The target is a DUF4279 domain-containing protein from Sphaerotilaceae.

Target sequence: MAKSAVSIRVCGGDLEPDEITAALGSAPSMSYRKGDLISPGRSAAVWKYGMWILKASESEPADFEKQVDQLLSTLTLDFSVWRSLGQRYQVDLFCGFFMDHRNQGFTLAVPTLSALVVRGIEPGFEIYAPTPEEEAEYWAKQEGTAHKEPE

Starting minibinder sequence: MTREELREALIEAARRGLIDYSIAIDLVEDYADEPDVNLTDEDKREILAEVSRAIGEYYARVFKR

The two are predicted to dock like this:
């Protein structure tokens, strides 16, 4: 079955994570400021923008509605706060969709879309095709059908 | 900082679940013209392909029981 990961992200060059936490009402899963080291002690590379990221629990099977509800249930219902953030920052939703065979899709329900729109949250999708191993496992489970990759 | 050091930092971050593909794109573009990095379009594609694999490896571990 396909799997999903969802995060709300706030991004900006002058972003102070504690200000976002105060505005939205929840601590992030991870955050960083512009100029923070990406791999402290291993590389001089730094983050070029500040980020505030709140991750939903991953879902197997994929369930974007549940994950969006989880995230939004912990955050402010003051839509003027969301509007102010969208004027200063990029506010979006990372949506990861992890396939286990070549014919899969999903639906976004109208209430979920409405909740994103009223808050100015832009959904972006990263779709991961199945690995050959994942696809072979899928077909093996269908009993008597095994999908082999061309050689 | 060199091209290889950037590449390794991004791959390591991806394997630890610290970046997604869109963040990787932004970082690659922001570093592309740094004098010690100087990425060609082919360099960008190669780094992003490796990062994509590392992200996939991270999530394979997260979803595995």

Every structure and binding outcome here comes from computer prediction, and none has been measured.

For the variant with Glu34Pro and Tyr59Ser in the binder, predicted affinity falls sharply relative to the starting design. Originally, Glu34 forms a salt bridge from its loop to the target's Lys48, while Tyr59 in helix 3 rests against the target's Ala5 and Phe98. Proline has no charge to offer a lysine, and serine is too small to replace an aromatic ring. Either could matter, but the variant cannot be placed reliably on the target, so its new contacts are unknown.

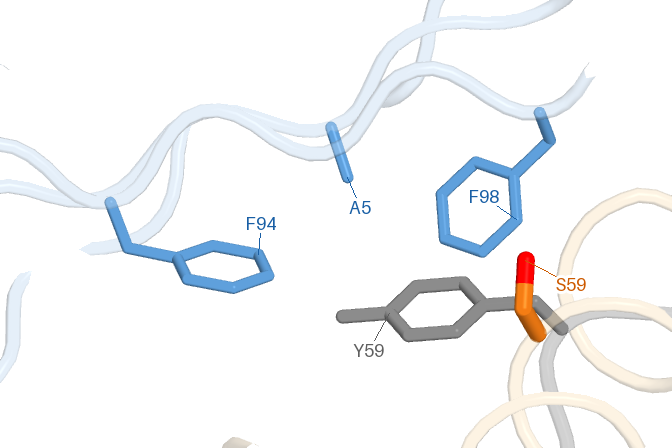
Tyr59Ser near target Ala5, Phe94 and Phe98, with the old side chain in gray, the new one in orange and the target's residues in blue. Throughout, dashed lines are the polar contacts of just the one model drawn; the text follows the consensus of the predictions, so the two can differ.

Introduce Leu18Asp and Asp30Glu into the starting design and what you get is an improvement in predicted binding. Loop residue 18 still lies against the target's Met30, and residue 30 in helix 2 still meets the target's Lys48. What is new is that the binder's Arg16 hydrogen bonds to target Ser39 and the backbone of target Ile38. The benefit may therefore be indirect, and it can't be assigned to either swap. Both are carried forward.

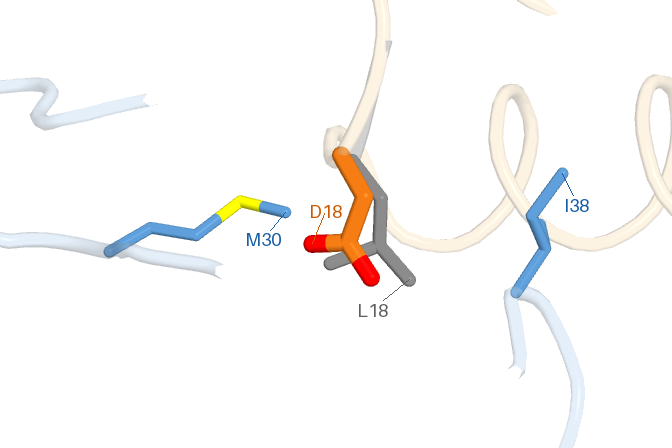
Leu18Asp with target Met30 and Ile38.

Let's talk about Glu30Asn with Tyr31Leu. The pair is predicted to hurt binding badly compared with the best design so far. Tyr31, in helix 2, packs against target Ala45 and Lys48 and hydrogen bonds to the backbone of target Val46. Leucine keeps only the Lys48 contact. Next door, Asn30 leaves that lysine and merely grazes target Tyr49. Losing both a hydrogen bond and a negative charge near the lysine probably loosens the binder's hold on this target loop.

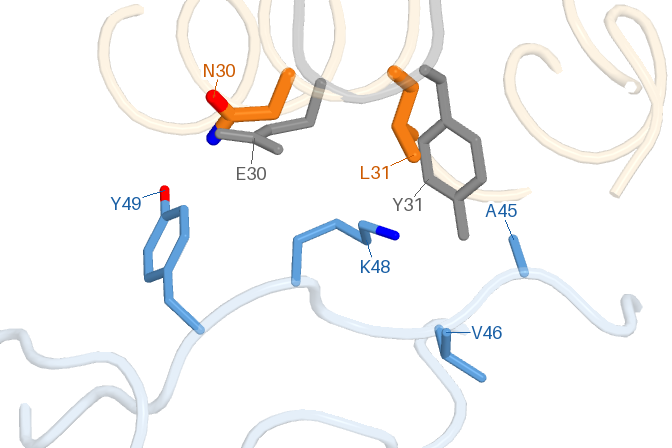
Tyr31Leu and Glu30Asn with target Ala45, Val46, Lys48 and Tyr49.

Once Ile55Trp and Gly56Trp are introduced in helix 3, the modelled interaction weakens. Before, Ile55 leans on the target's Tyr128 and Gly56 hardly reaches it. Now Trp55 packs against target Phe94 and Tyr128 and hydrogen bonds to the latter, while Trp56 spreads over target Tyr128, Thr131 and Glu134. These added contacts don't explain the decline, though two neighboring tryptophans may be hard to fit without strain.

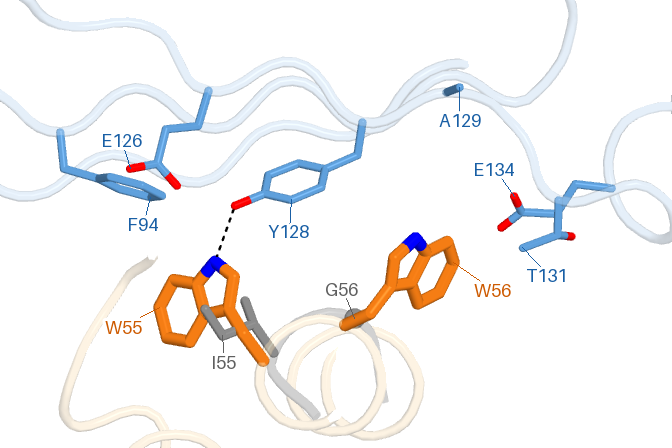
Ile55Trp and Gly56Trp with target Phe94, Tyr128, Thr131 and Glu134.

Predicted affinity for the Ile23Leu and Tyr59Ile variant goes down steeply. In helix 2, Leu23 keeps isoleucine's contact with target Met51 and adds target Trp47. In helix 3, Ile59 still touches target Phe98 but no longer reaches Ala5. The binder's Phe63 also slides off Phe98 and picks up target Ser59 and Glu60, and its Ser22 loses a hydrogen bond to target Arg9. One reading is that the tyrosine ring helps seat the end of helix 3, although Leu23 may share the blame.

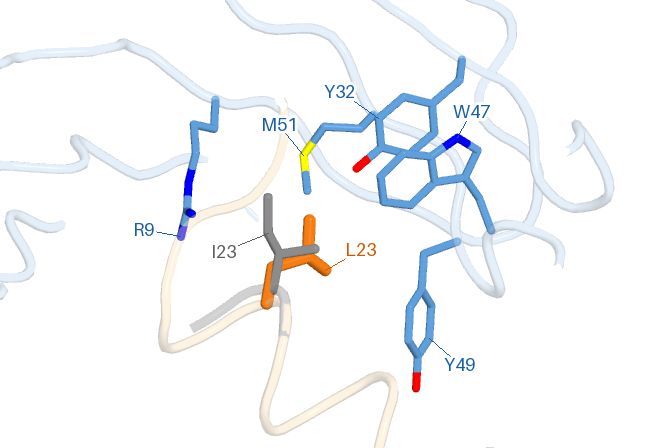
Ile23Leu with target Arg9, Trp47 and Met51.

Computationally, the binder carrying Asp20Ser and Tyr21Leu binds more favorably than the best design so far. Asp20, in the loop before helix 2, makes a salt bridge with target Arg9 but also sits close to the negative charge of target Glu126. Neutral Ser20 hydrogen bonds to Arg9 and stays against target Phe94, which plausibly keeps the attraction while removing the repulsion. Leu21 gives up tyrosine's packing on Glu126 but retains the backbone hydrogen bond to it, and the binder's Ala9 gains a backbone hydrogen bond to target Ser39. Both swaps are kept.

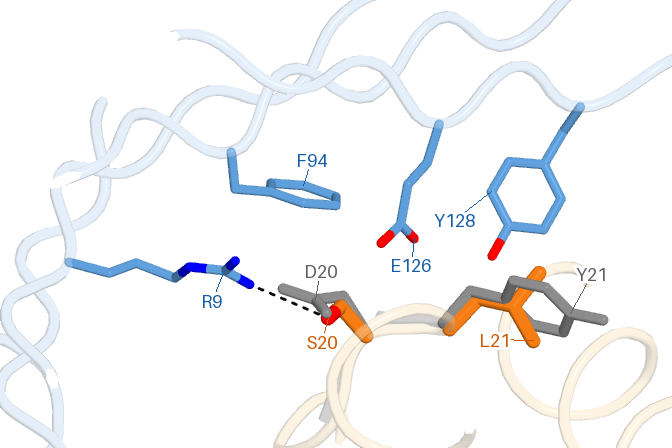
Asp20Ser and Tyr21Leu with target Arg9, Phe94, Glu126 and Tyr128.

For the Leu21His and Tyr31Val variant, expected affinity falls relative to the best design so far. His21 makes the same backbone hydrogen bond to target Glu126 as leucine. Val31 still touches target Lys48, but it misses Ala45 and has no hydroxyl to offer the Val46 backbone. The visible losses are at position 31, making it the likelier cause.

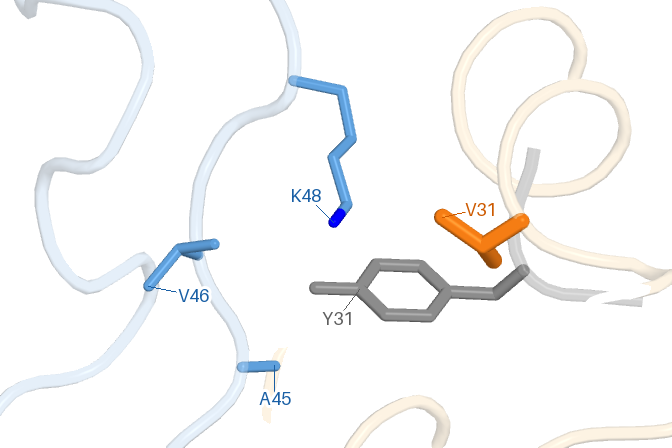
Tyr31Val with target Ala45, Val46 and Lys48.

Introduce Ile23Val and Pro35Glu, and modelled binding improves. Valine is one carbon smaller than isoleucine, and it packs against the target's Trp47 instead of Met51. Loop position 35 has no lasting contact with the target as either proline or glutamate. A smaller side chain may let helix 2 settle more comfortably, or the loop change may help indirectly. The two swaps join the best design so far.

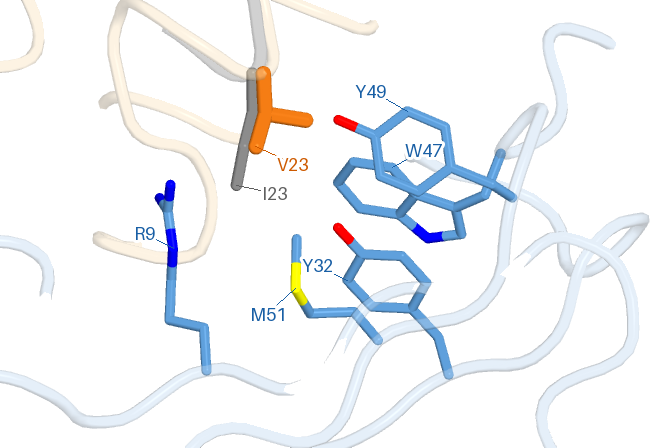
Ile23Val with target Trp47, Tyr49 and Met51.

Let's talk about Ala9Met with Glu34Lys. Together they are predicted to do serious harm to binding. Ala9, in helix 1, sits against target Ile38 and hydrogen bonds through its backbone to target Ser39. The longer methionine touches target Ile38 and Ser43 but loses that bond. The binder's Glu5 and Glu12 also lose hydrogen bonds to target Ser43 and Ser39, respectively, although Glu12 gains a salt bridge with target Arg42 and binder Leu27 picks up Ile38. Meanwhile, Lys34 cannot pair with the equally positive target Lys48 and makes no steady contact. A displaced helix 1 and the reversed charge could both contribute.

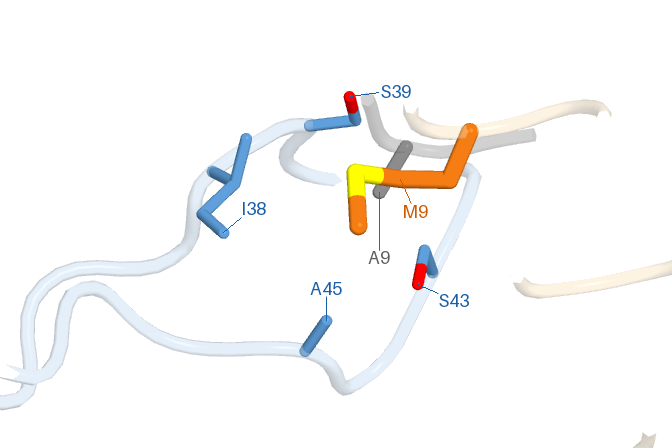
Ala9Met with target Ile38, Ser39 and Ser43.

Once Tyr31Gln and Phe63Lys are introduced, the predicted interaction weakens greatly. Glutamine can form hydrogen bonds, yet Gln31 only packs against target Lys48, leaving Ala45 and Val46 behind. Near the end of helix 3, Phe63 lies against target Lys3, Glu58 and Phe98. Lys63 keeps the Lys3 contact and forms a salt bridge with target Glu60, while the binder's Tyr59 picks up a backbone hydrogen bond to Lys3 and packing on Glu58. These gains apparently fall short of replacing two aromatic side chains.

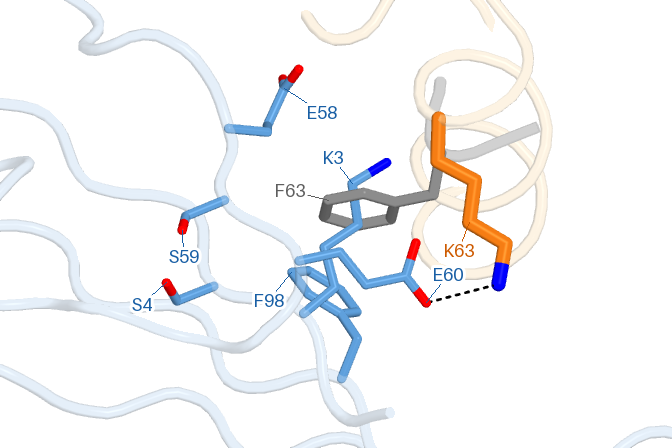
Phe63Lys with target Lys3, Glu58, Glu60 and Phe98.

Predicted affinity for the Leu21Pro and Phe63Leu variant goes down. Leu63 reaches the same target residues as phenylalanine: Lys3, Glu58 and Phe98. The clearer change is at the start of helix 2, where Pro21 touches target Glu126 but lacks the backbone NH needed to donate a hydrogen bond. The binder's neighboring Ser22 also loses side-chain hydrogen bonds to target Arg9 and Glu126. Disruption of this polar network seems the more likely explanation.

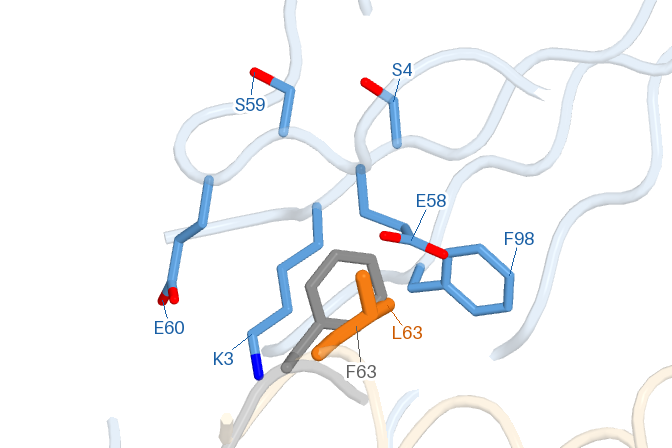
Phe63Leu with target Lys3, Glu58 and Phe98.

Computationally, the binder carrying Arg16Glu and Val23Ile binds less favorably than the best design so far. In helix 1, Arg16 hydrogen bonds to target Ser39 and the Ile38 backbone. Glutamate is shorter, cannot donate as arginine does, and finds no stable partner. The binder's Ala9 and Glu12 lose their bonds to Ser39 too, suggesting that the arginine steadies this whole stretch. Ile23 trades target Trp47 for Arg9 and Met51, which may also cost something, even as binder Ser20 gains a hydrogen bond to target Glu126.

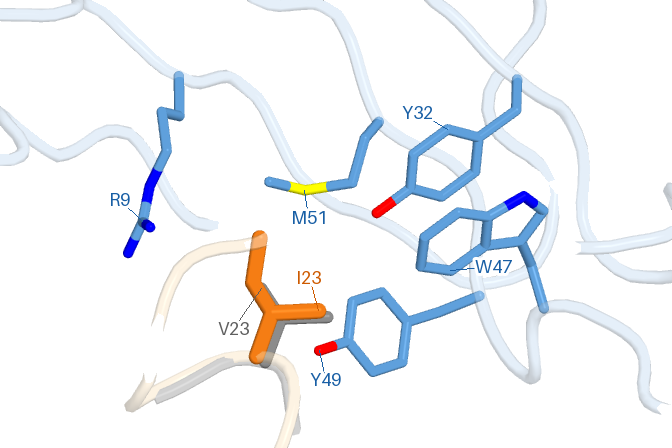
Val23Ile with target Arg9, Trp47 and Met51.

For the Ser20Asn and Tyr31Phe variant, computed affinity falls a long way. Phe31 preserves the packing on target Ala45 and Lys48 and adds Ile38, but without a hydroxyl it cannot bond to the Val46 backbone. Asn20 keeps serine's contacts with target Arg9 and Phe94 and also presses on Glu126. Elsewhere in the binder, Ser22 loses its bond to Arg9 and Glu12 gains a salt bridge with target Arg42. The result suggests that a ring alone is not enough at position 31, though crowding by Asn20 could also be responsible.

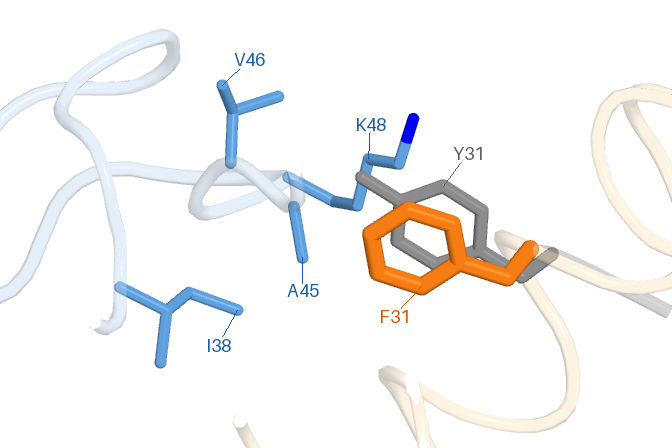
Tyr31Phe with target Ile38, Ala45, Val46 and Lys48.

Introduce Glu34Gln and Tyr59Leu and what you get is a decline in expected binding. Uncharged Gln34 only brushes target Lys48, where glutamate makes a salt bridge. Leu59 holds on to target Phe98 but loses Ala5, and the binder's Phe63 comes off Phe98, much as it does with isoleucine at 59. That repetition supports a role for tyrosine in positioning helix 3. Farther away, binder Ser22 lets go of target Arg9, and binder Glu12 exchanges its bond to target Ser39 for a salt bridge with Arg42.

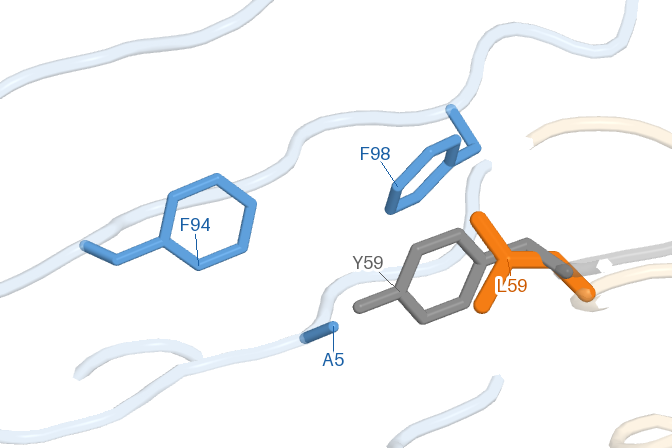
Tyr59Leu with target Ala5, Phe94 and Phe98.

Let's talk about Val23Leu with Ser52Gln. In the prediction, this combination hurts binding severely. Position 52, in helix 3, only skims target Tyr128 with either side chain. Leu23 keeps valine's contact with target Trp47 and extends to Met51. Nearby, the binder's Asp26 loses its packing and hydrogen bond with target Tyr49, which bonds to binder Glu30 instead, and binder Glu12 releases target Ser39. The bulkier leucine may be nudging helix 2 out of place, though an effect of Gln52 can't be excluded.

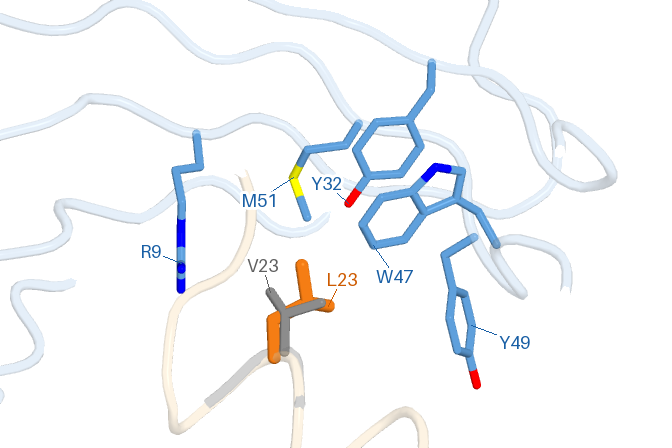
Val23Leu with target Trp47, Tyr49 and Met51.

Once Arg16Glu and Tyr31Asn are introduced, the modelled interaction becomes much weaker. Glu16 again gives up arginine's bonds to target Ile38 and Ser39, and the binder's Ala9 and Glu12 again detach from Ser39. Asn31 scarcely reaches target Lys48 and has none of tyrosine's contacts with Ala45 or Val46. Weakening two holds on the same target loop probably explains the size of the drop.

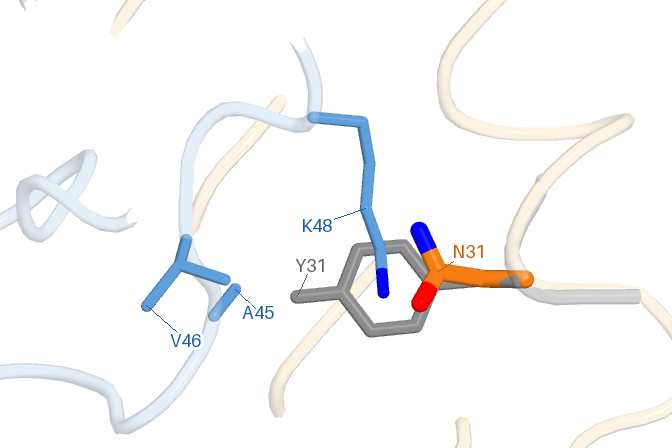
Tyr31Asn with target Ala45, Val46 and Lys48.

Predicted affinity for the Glu12Ala and Leu21Asn variant stays about the same. In helix 1, Ala12 still touches target Arg42 but loses glutamate's hydrogen bond to target Ser39. Asn21 keeps the backbone bond to target Glu126, packs against it, and adds side-chain hydrogen bonds to target Glu126 and Tyr128, while binder Ser22 loses its side-chain bond to Glu126. The gains and losses may cancel, or neither swap may matter much. The best design so far stays unchanged.

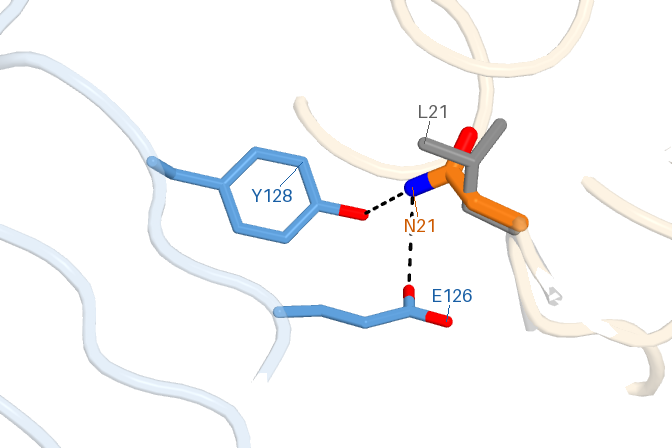
Leu21Asn with target Glu126 and Tyr128.

The best design overall carries Leu18Asp, Asp20Ser, Tyr21Leu, Ile23Val, Asp30Glu and Pro35Glu. It is predicted to bind far better than the starting design, with a confidently modelled interface.

Final sequence: MTREELREALIEAARRGDISLSVAIDLVEEYADEEDVNLTDEDKREILAEVSRAIGEYYARVFKR

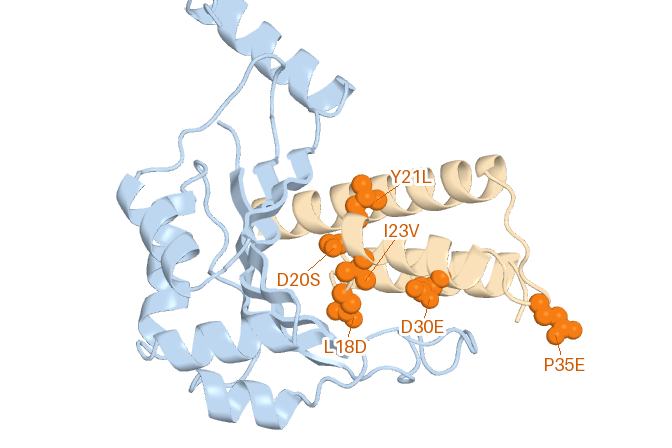
The whole final complex, with the target in pale blue, the binder in pale orange and the side chains that differ from the start as orange spheres.

So what does this target want? Every variant combines two swaps, so preferences at single positions are inferences. Along the target loop from Ile38 to Tyr49, the predictions favor a binder with a small residue at 9, arginine at 16, a negative charge at 34 to pair with target Lys48, and tyrosine at 31 to supply both a ring and a hydroxyl. Every variant that replaces that tyrosine fares worse. Against target Trp47, compact valine at binder position 23 appears preferable to isoleucine or leucine.

Around target Arg9 and Glu126, the predictions favor small, neutral hydrogen-bonding residues, serine at binder positions 20 and 22, with a free backbone NH at 21, where the side chain seems to have more latitude. Over target Phe98, they favor keeping the binder's aromatic Tyr59 and Phe63.

The changes they disfavor include proline at binder position 21, negative charge at 16 or 20, lysine at 34 or 63, and paired tryptophans at 55 and 56. Extra contacts alone are a poor guide here: the better-predicted designs keep these anchors in place and make modest adjustments around them.